Reshaping a nanobody against a CheY-like receiver domain

The starting design is a 123-residue nanobody set against a CheY-like receiver domain-containing protein from Owenweeksia hongkongensis. All structures and binding effects here come from computation, and none from experiment.

Target sequence: MTHNPPIKVLYVDDEPINTTLFKINFKKHFEVILSMSGEEALAKLEANEDIDVVVSDFKMPGLNGVEFIREANEKYGQRPSVILTGFDTNKDIEEAMQDGNVNALLHKPMDKEELIETVNKCYKNFHPSL

Starting nanobody: QVQLQESGGGLVQPGGSLRLSCAASGDNFKRYNTGWYRQAPGHQRELVAVKVGGGRAYYTESVKGRFTISRDNARKMVYLQMNSLKPEDTAVYYCNARLFIGGINSPIYEEYWGQGTQVTVSS

Here is the predicted structure of the unmutated complex.
Amino acid sequence: MTHNPPIKVLYVDDEPINTTLFKINFKKHFEVILSMSGEEALAKLEANEDIDVVVSDFKMPGLNGVEFIREANEKYGQRPSVILTGFDTNKDIEEAMQDGNVNALLHKPMDKEELIETVNKCYKNFHPSL
Amino acid sequence: QVQLQESGGGLVQPGGSLRLSCAASGDNFKRYNTGWYRQAPGHQRELVAVKVGGGRAYYTESVKGRFTISRDNARKMVYLQMNSLKPEDTAVYYCNARLFIGGINSPIYEEYWGQGTQVTVSS
Repeated sequence: MTHNPPIKVLYVDDEPINTTLFKINFKKHFEVILSMSGEEALAKLEANEDIDVVVSDFKMPGLNGVEFIREANEKYGQRPSVILTGFDTNKDIEEAMQDGNVNALLHKPMDKEELIETVNKCYKNFHPSL
Repeated sequence: QVQLQESGGGLVQPGGSLRLSCAASGDNFKRYNTGWYRQAPGHQRELVAVKVGGGRAYYTESVKGRFTISRDNARKMVYLQMNSLKPEDTAVYYCNARLFIGGINSPIYEEYWGQGTQVTVSS
């Protein structure tokens, strides 16, 4: 599904190759903003009110993906937020899903079509029909 | 739990302006998406504007360019600036707050409404 303007996705991952691959894989589907840390991502959210969906790796130095999303929602308001993890769901992710801070969980390796579908569903759920 | 109270409605001439305010109380106001809806006599309540938490504002087509939604998280206020008002804008305006807490395949949300404020656009 293509939106006008396109859905703006903030992708957060501390590994440069992962951020580069994400942009290459998804730039034709979304407007992509990249961030290398939770702290940088918080600054990006402060500067860019028009970011629609957050997609974050879970395991990162400093703020992990759940900690980052909780702080982002607290400071800047709830946005649809997706966690990527290489492991089975853990307690922190589960609690964040139960309280609405994390809206979807995807497992690595990332399936392109699954991510596109997840982002579109998140966007639709947060934006009432006009 | 969030409580909402609108104010700022009234009678105005076509072409005029009003600013609606919505005072919120309760915990975690910053997390809620906020919006304005309106209901004219004999019509269903319709979305006017919504601001997804920290995201974009969206407007129904008939008010684009004339109305602006904004919020002040520190004061727990939501505003609707209404310019170039037309008789068709006459309605009761309601403030809304919504928090999404379900999964993407089974959406659930908390939702709260104010009591409404009347806007009348007439010569």

Residues are numbered sequentially along each chain, not by an antibody scheme. In the starting pose, the nanobody's CDR3 lies against target N103 and the helix carrying K121, C122 and N125. CDR2 spans the target's acidic E49–D52 loop and its F126–P128 tail, while R31 in CDR1 reaches target Q78 and D99. Each candidate makes its changes to the incumbent, the best design so far, and is judged against it.

1. What happens with K30→R/G54→Y/N105→W? Predicted binding stays about level. In CDR2, Y54 leans against target Y76 and keeps its backbone hydrogen bond there, but loses the one to target R79. In CDR3, W105 trades a hydrogen bond with target K121 for contact with K121 and E117, while R30 in CDR1 remains peripheral. Added surface may simply offset the lost bonds. The starting design stays.

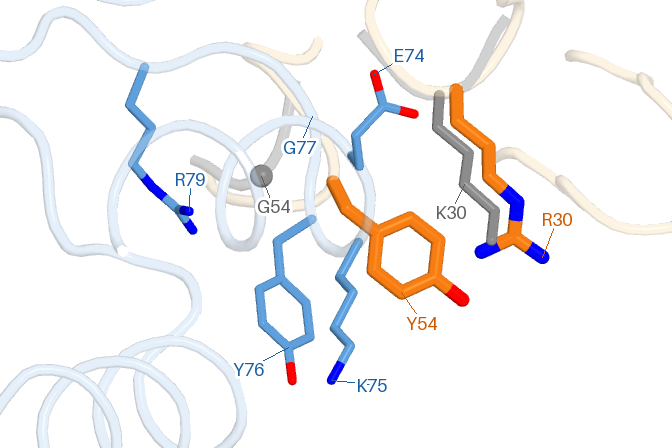
G54→Y and K30→R near target E74, Y76 and R79, with old side chains in gray, new ones in orange and target residues in blue. Throughout, dashed lines are the polar contacts of just the one model drawn; the text goes by what most predictions agree on, which may be fewer bonds.

2. How does G55→A/I104→V fare? It is predicted to improve binding. A55 makes a backbone hydrogen bond to target E49, which the binder's R56 previously supplied. The shorter V104 still rests against target A104, K121 and C122 and adds a backbone bond to N103, perhaps because less bulk lets CDR3 settle closer. Although binder Y58 loses its bonds to target Y123 and H127, this pair becomes the incumbent.

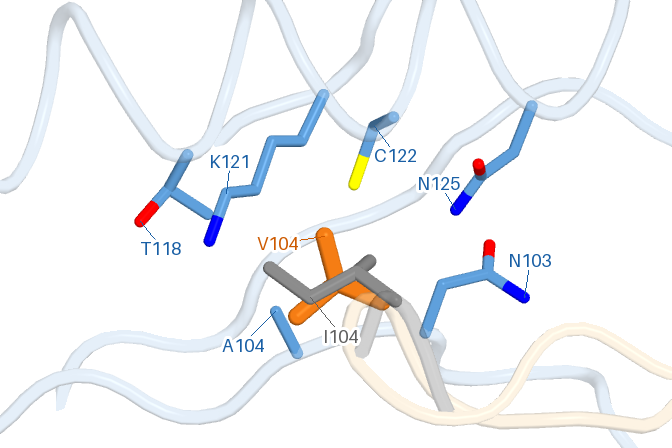
I104→V beside target N103, A104, K121 and C122.

3. What about G53→L/L99→I/N105→D? The set is predicted to impair binding. G53 had backbone hydrogen bonds to target Q78 and R79, whereas L53 only rests against G77. The binder's R31 and F100 also lose backbone bonds to Q78. I99 keeps leucine's contact, and D105 forms a salt bridge with target K121, but that apparently cannot repay the disturbance around Q78.

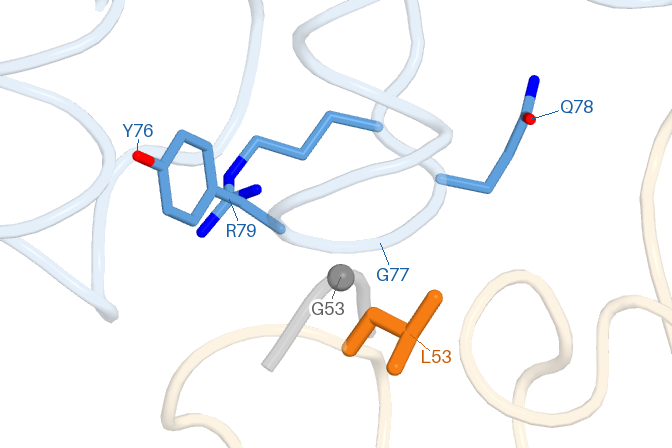
G53→L next to target G77, Q78 and R79.

4. Where does V52→Y/L99→H/I101→N lead? To a large predicted impairment, with no dependable placement on the target. In the incumbent, V52 sits against target F126 and H127, L99 meets Q78, and I101 only skims the surface near Q98. Tyrosine may be too bulky for valine's spot, but without a trustworthy structure that remains a guess.

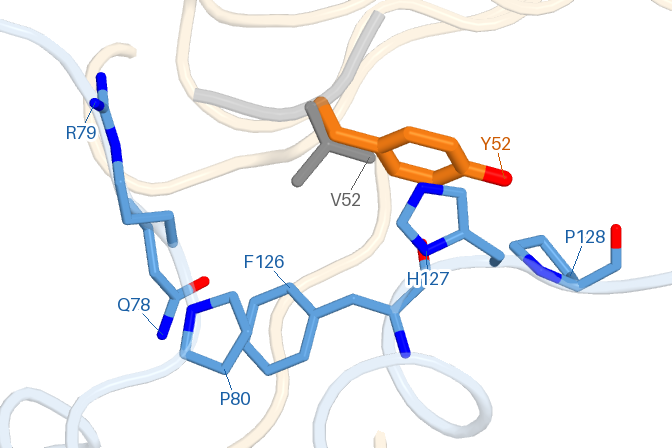
V52→Y with target F126, H127 and P128.

5. What comes of N33→S/G54→P? This candidate is predicted to impair binding sharply. N33 in CDR1 grazed target Q78 and F126, and the shorter serine makes no lasting contact. P54 gains contact with target R79, but neighboring G53 loses its backbone bond to Q78, and binder P107 leaves target N125. Proline may reshape CDR2, though either change could be responsible.

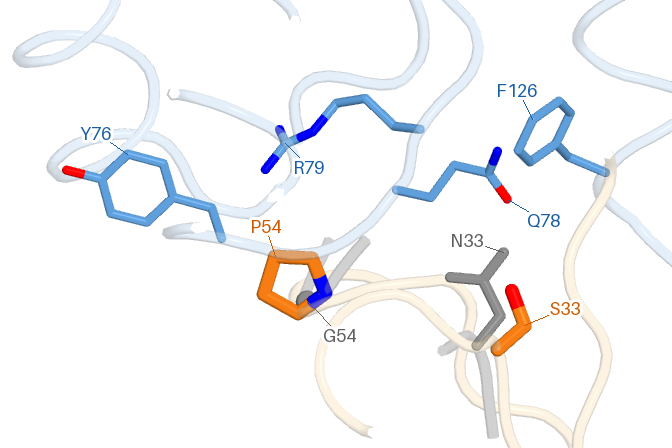
G54→P and N33→S around target Y76, Q78, R79 and F126.

6. How about K30→Y/G54→P/F100→Y? Together they are predicted to improve binding greatly. Y30 lies against target N73 and E74, where lysine made little contact, and P54 meets E49. Y100 keeps phenylalanine's contacts with target N103, N125 and F126, reaches C122 and hydrogen-bonds to N125, while its backbone bond moves from Q78 to N103. A ring with a polar tip plausibly suits this mix of aromatic and amide neighbors. Binder N33 now bonds to the backbone of target F126. Since proline appears here too, the previous loss may owe more to S33 or to context. All three changes carry forward.

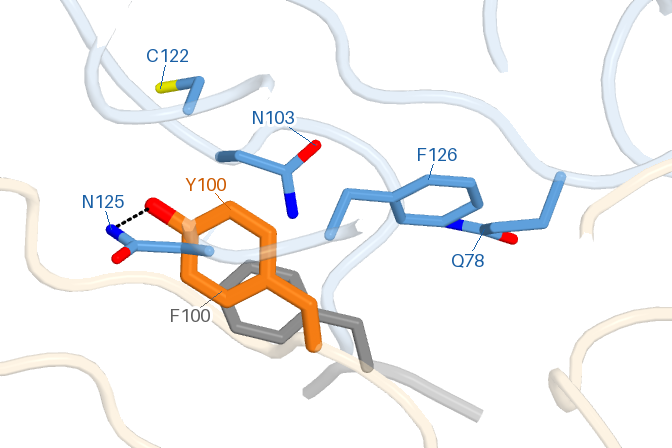
F100→Y among target N103, C122, N125 and F126.

7. What does R31→Q/R56→N/Y109→T do? Predicted binding suffers heavily, and the complex can no longer be modelled with confidence. R31 had hydrogen-bonded to target Q78 and the D99 backbone, R56 had a salt bridge with D52, and Y109 in CDR3 held N125. Each replacement is shorter, and both arginine charges vanish, so several anchors probably go at once.

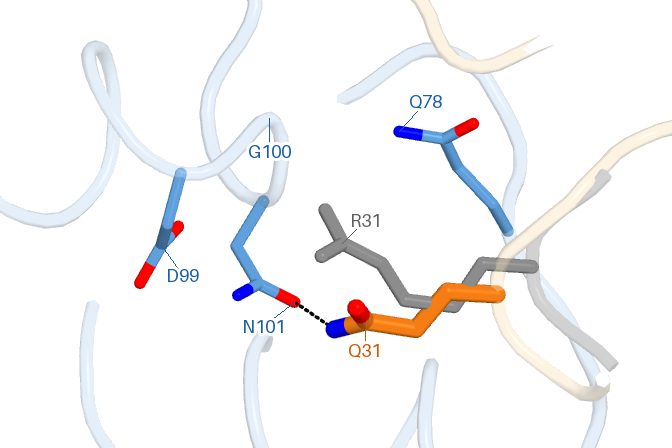
R31→Q near target Q78, D99 and N101.

8. What if the changes are P54→S/Y100→H? They are predicted to impair binding substantially. S54 exchanges contact with target E49 for hydrogen bonds to Y76 and R79. H100 still touches target F126 but gives up N103, C122 and N125, and its backbone bond returns to Q78. Binder N33 also lets go of F126. The smaller ring seems unable to span the site that tyrosine fills.

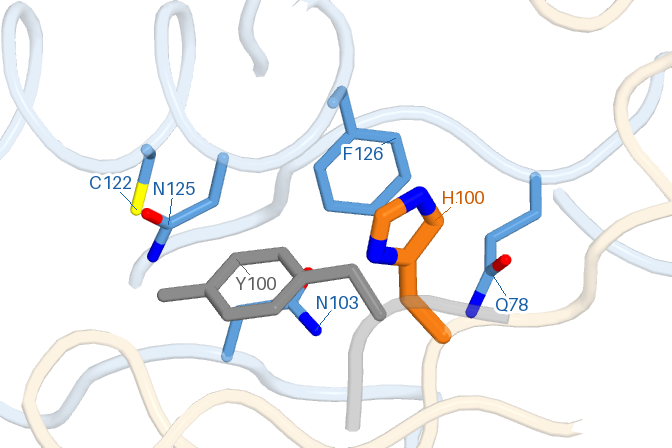
H100 replacing Y100 near target Q78, N103, N125 and F126.

9. How do V52→M/P107→L compare with the incumbent? A large impairment of binding is predicted. M52 touches target F126 and H127 just as valine did, and L107 keeps N125 while adding P128, so the local contacts explain little. Elsewhere, binder N33 loses target F126 and R31 loses its hydrogen bond to Q78. The longer side chains may nudge the loops out of position.

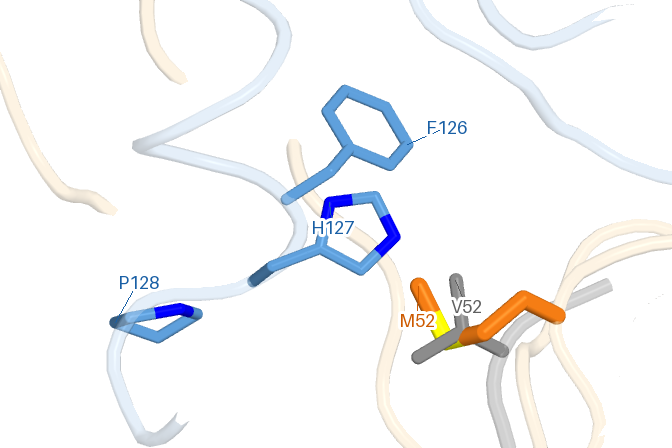
V52→M against target F126, H127 and P128.

10. What follows from P54→V/R98→A/I101→R? The trio is predicted to impair binding markedly. I101 lay against target G100 with a backbone bond to N103, whereas R101 engages target Q98 instead. V54 adds contact with target Y76, and A98 loses arginine's faint touch on N125. Binder R31 also ends up near the like charge of target R70. Losing the N103 bond may loosen CDR3.

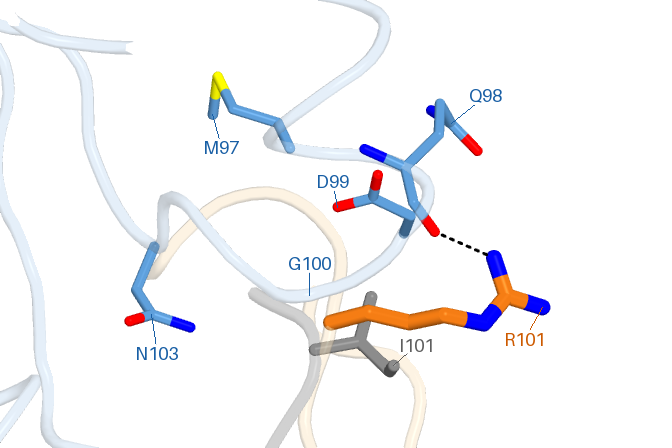
I101→R beside target Q98, G100 and N103.

11. And V52→T/L99→Q? This pair is predicted to improve binding. Threonine is about valine's size, so it keeps the contacts with target F126 and H127 while adding a hydrogen bond to H127. Q99 exchanges leucine's contact with target Q78 for a hydrogen bond to the backbone of target D99. Binder Y58 also regains its bond to H127. Both changes seem to supply polar groups where partners are available, and they enter the incumbent.

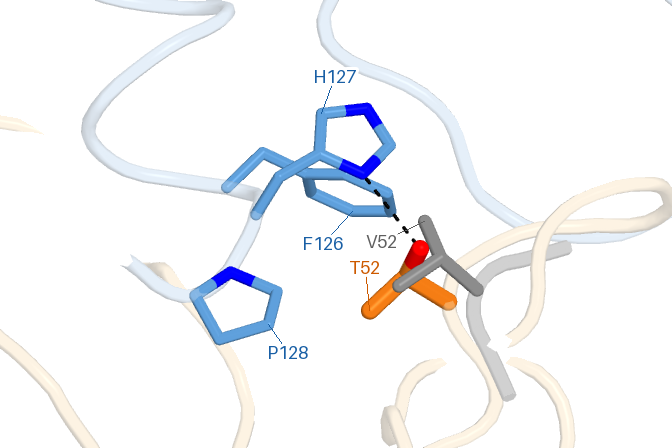
V52→T with target F126, H127 and P128.

12. What is the effect of Y30→Q/G53→F? Binding is predicted to be impaired. Q30 leaves target N73 but hydrogen-bonds to E74 and the Q78 backbone. F53 touches target Y76, G77 and R79, where glycine made little contact. These look like gains, yet binder R31 loses close contact with target D99, and R56 with H127, suggesting that the new bulk shifts the pose.

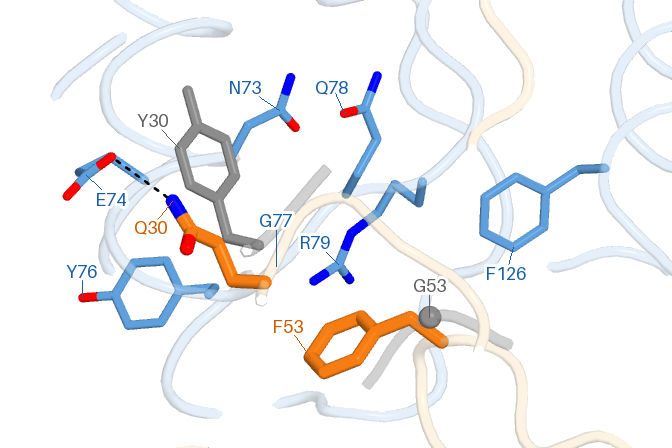
Y30→Q and G53→F along target N73, E74, Y76, G77 and R79.

13. How does R31→F/Y58→N/Y100→N turn out? It is predicted to impair binding severely, leaving no credible pose. In the incumbent, R31 forms a salt bridge with target D99, Y58 covers H127, P128 and L130, and Y100 fills the site between N103 and F126. Phenylalanine cannot supply the charge, nor asparagine the aromatic surface, which probably weakens all three loops' hold.

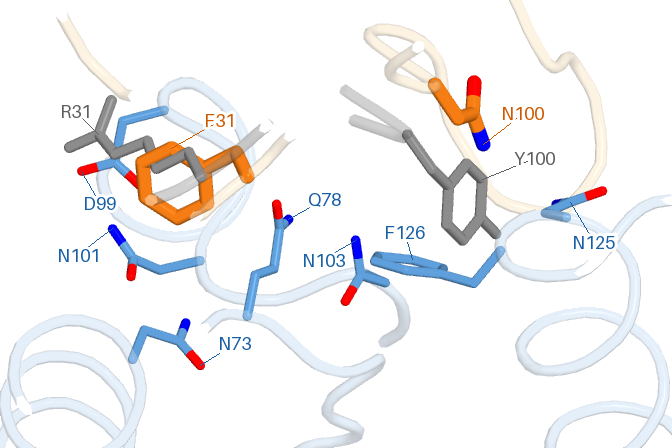
R31→F and Y100→N near target D99, N103, N125 and F126.

14. What do Y30→R/Y58→D bring? A steep drop in predicted binding. R30 bonds to the backbone of target K75 but abandons N73 and E74. D58 only brushes the target's tail, where tyrosine hydrogen-bonded to H127 and lay across P128 and L130. A short, charged side chain is probably a poor cover for that largely nonpolar patch. Arginine at 30 appeared in the neutral first candidate, which casts more suspicion on D58.

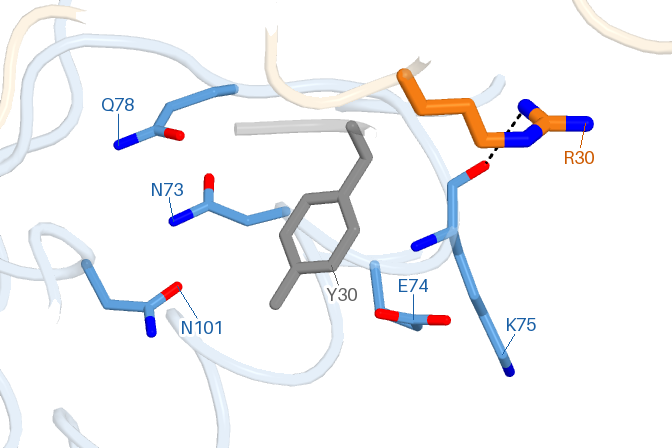
Y30→R beside target N73, E74 and K75.

15. What happens under P107→H/Y109→N? The changes are predicted to impair binding greatly, and the binder's placement becomes uncertain. Both original CDR3 residues touch target N125, and Y109 also bonds to its backbone. Removing proline's rigidity along with tyrosine's reach may undo the loop's fit around that residue.

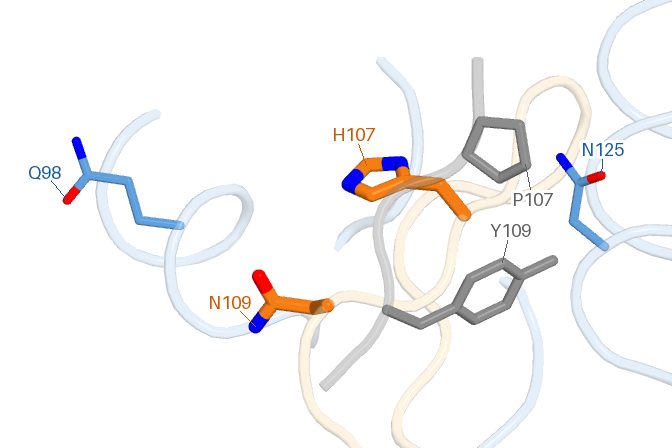
Y109→N and P107→H with target Q98 and N125, the variant overlaid on the earlier design's pose.

16. Where does G53→P/Y59→W land? Predicted binding is essentially unchanged. P53 and neighboring P54 gain contact with target G77 and Q78, while W59 stays as remote from L130 as tyrosine was. Binder T52 and R56 lose their hold on target H127, so CDR2 appears to trade one patch for another. The incumbent stays.

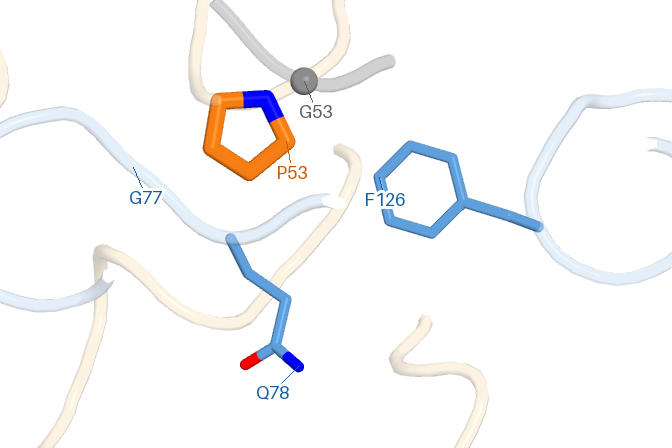
G53→P near target G77, Q78 and F126.

17. What about P54→G/Y100→F/V104→I, which restores the starting residues at these positions? It is predicted to impair binding heavily, with no reliable complex emerging. In the incumbent, P54 touches target R79, Y100 hydrogen-bonds to N125, and V104 nestles against T118 and K121. The old residues supported a pose at the start, so the other adopted changes may depend on their replacements.

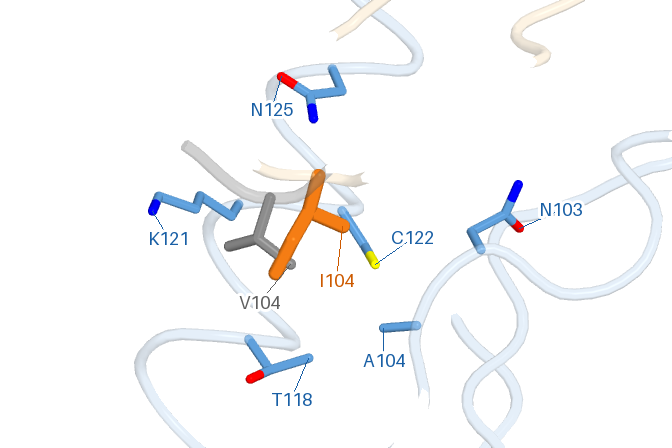
V104→I among target N103, T118, K121, C122 and N125.

The best design overall is candidate 11, carrying K30→Y/V52→T/G54→P/G55→A/L99→Q/F100→Y/I104→V. It is predicted to bind far better than the start, with a confidently modelled interface.

Final nanobody: QVQLQESGGGLVQPGGSLRLSCAASGDNFYRYNTGWYRQAPGHQRELVAVKTGPARAYYTESVKGRFTISRDNARKMVYLQMNSLKPEDTAVYYCNARQYIGGVNSPIYEEYWGQGTQVTVSS

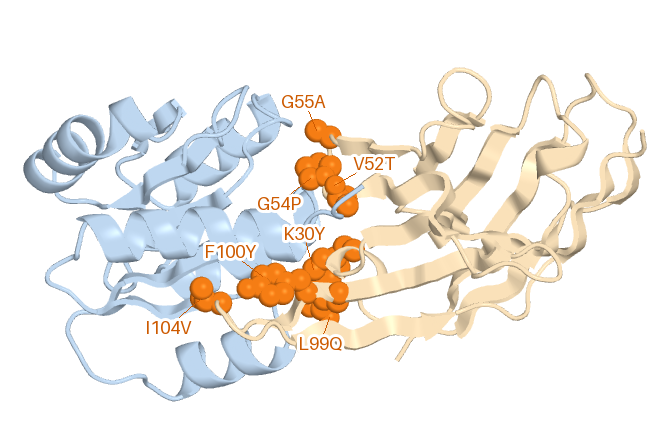
The whole final complex, with the target in pale blue, the binder in pale orange and side chains that differ from the start as orange spheres.

So what does this target want? Changes always came in groups, so each preference is an inference. The predictions favor a CDR3 wrapped around target N103 and N125, with tyrosine at binder position 100, a compact valine at 104, and I101, P107 and Y109 retained. At the target's F126–L130 tail, they favor the binder's N33, a small hydrogen-bonding threonine at 52 and an aromatic Y58.

Around the edges, the predictions favor binder R31 and R56 opposite target D99 and D52, glutamine at 99 reaching the target backbone, Y30 against N73 and E74, and compact P54 and A55 in CDR2. They disfavor bulky side chains at binder positions 52 and 53, shrinking the tyrosines at 58, 100 and 109, and removing the anchoring arginines. Above all, they disfavor a new local contact that comes at the cost of established ones elsewhere.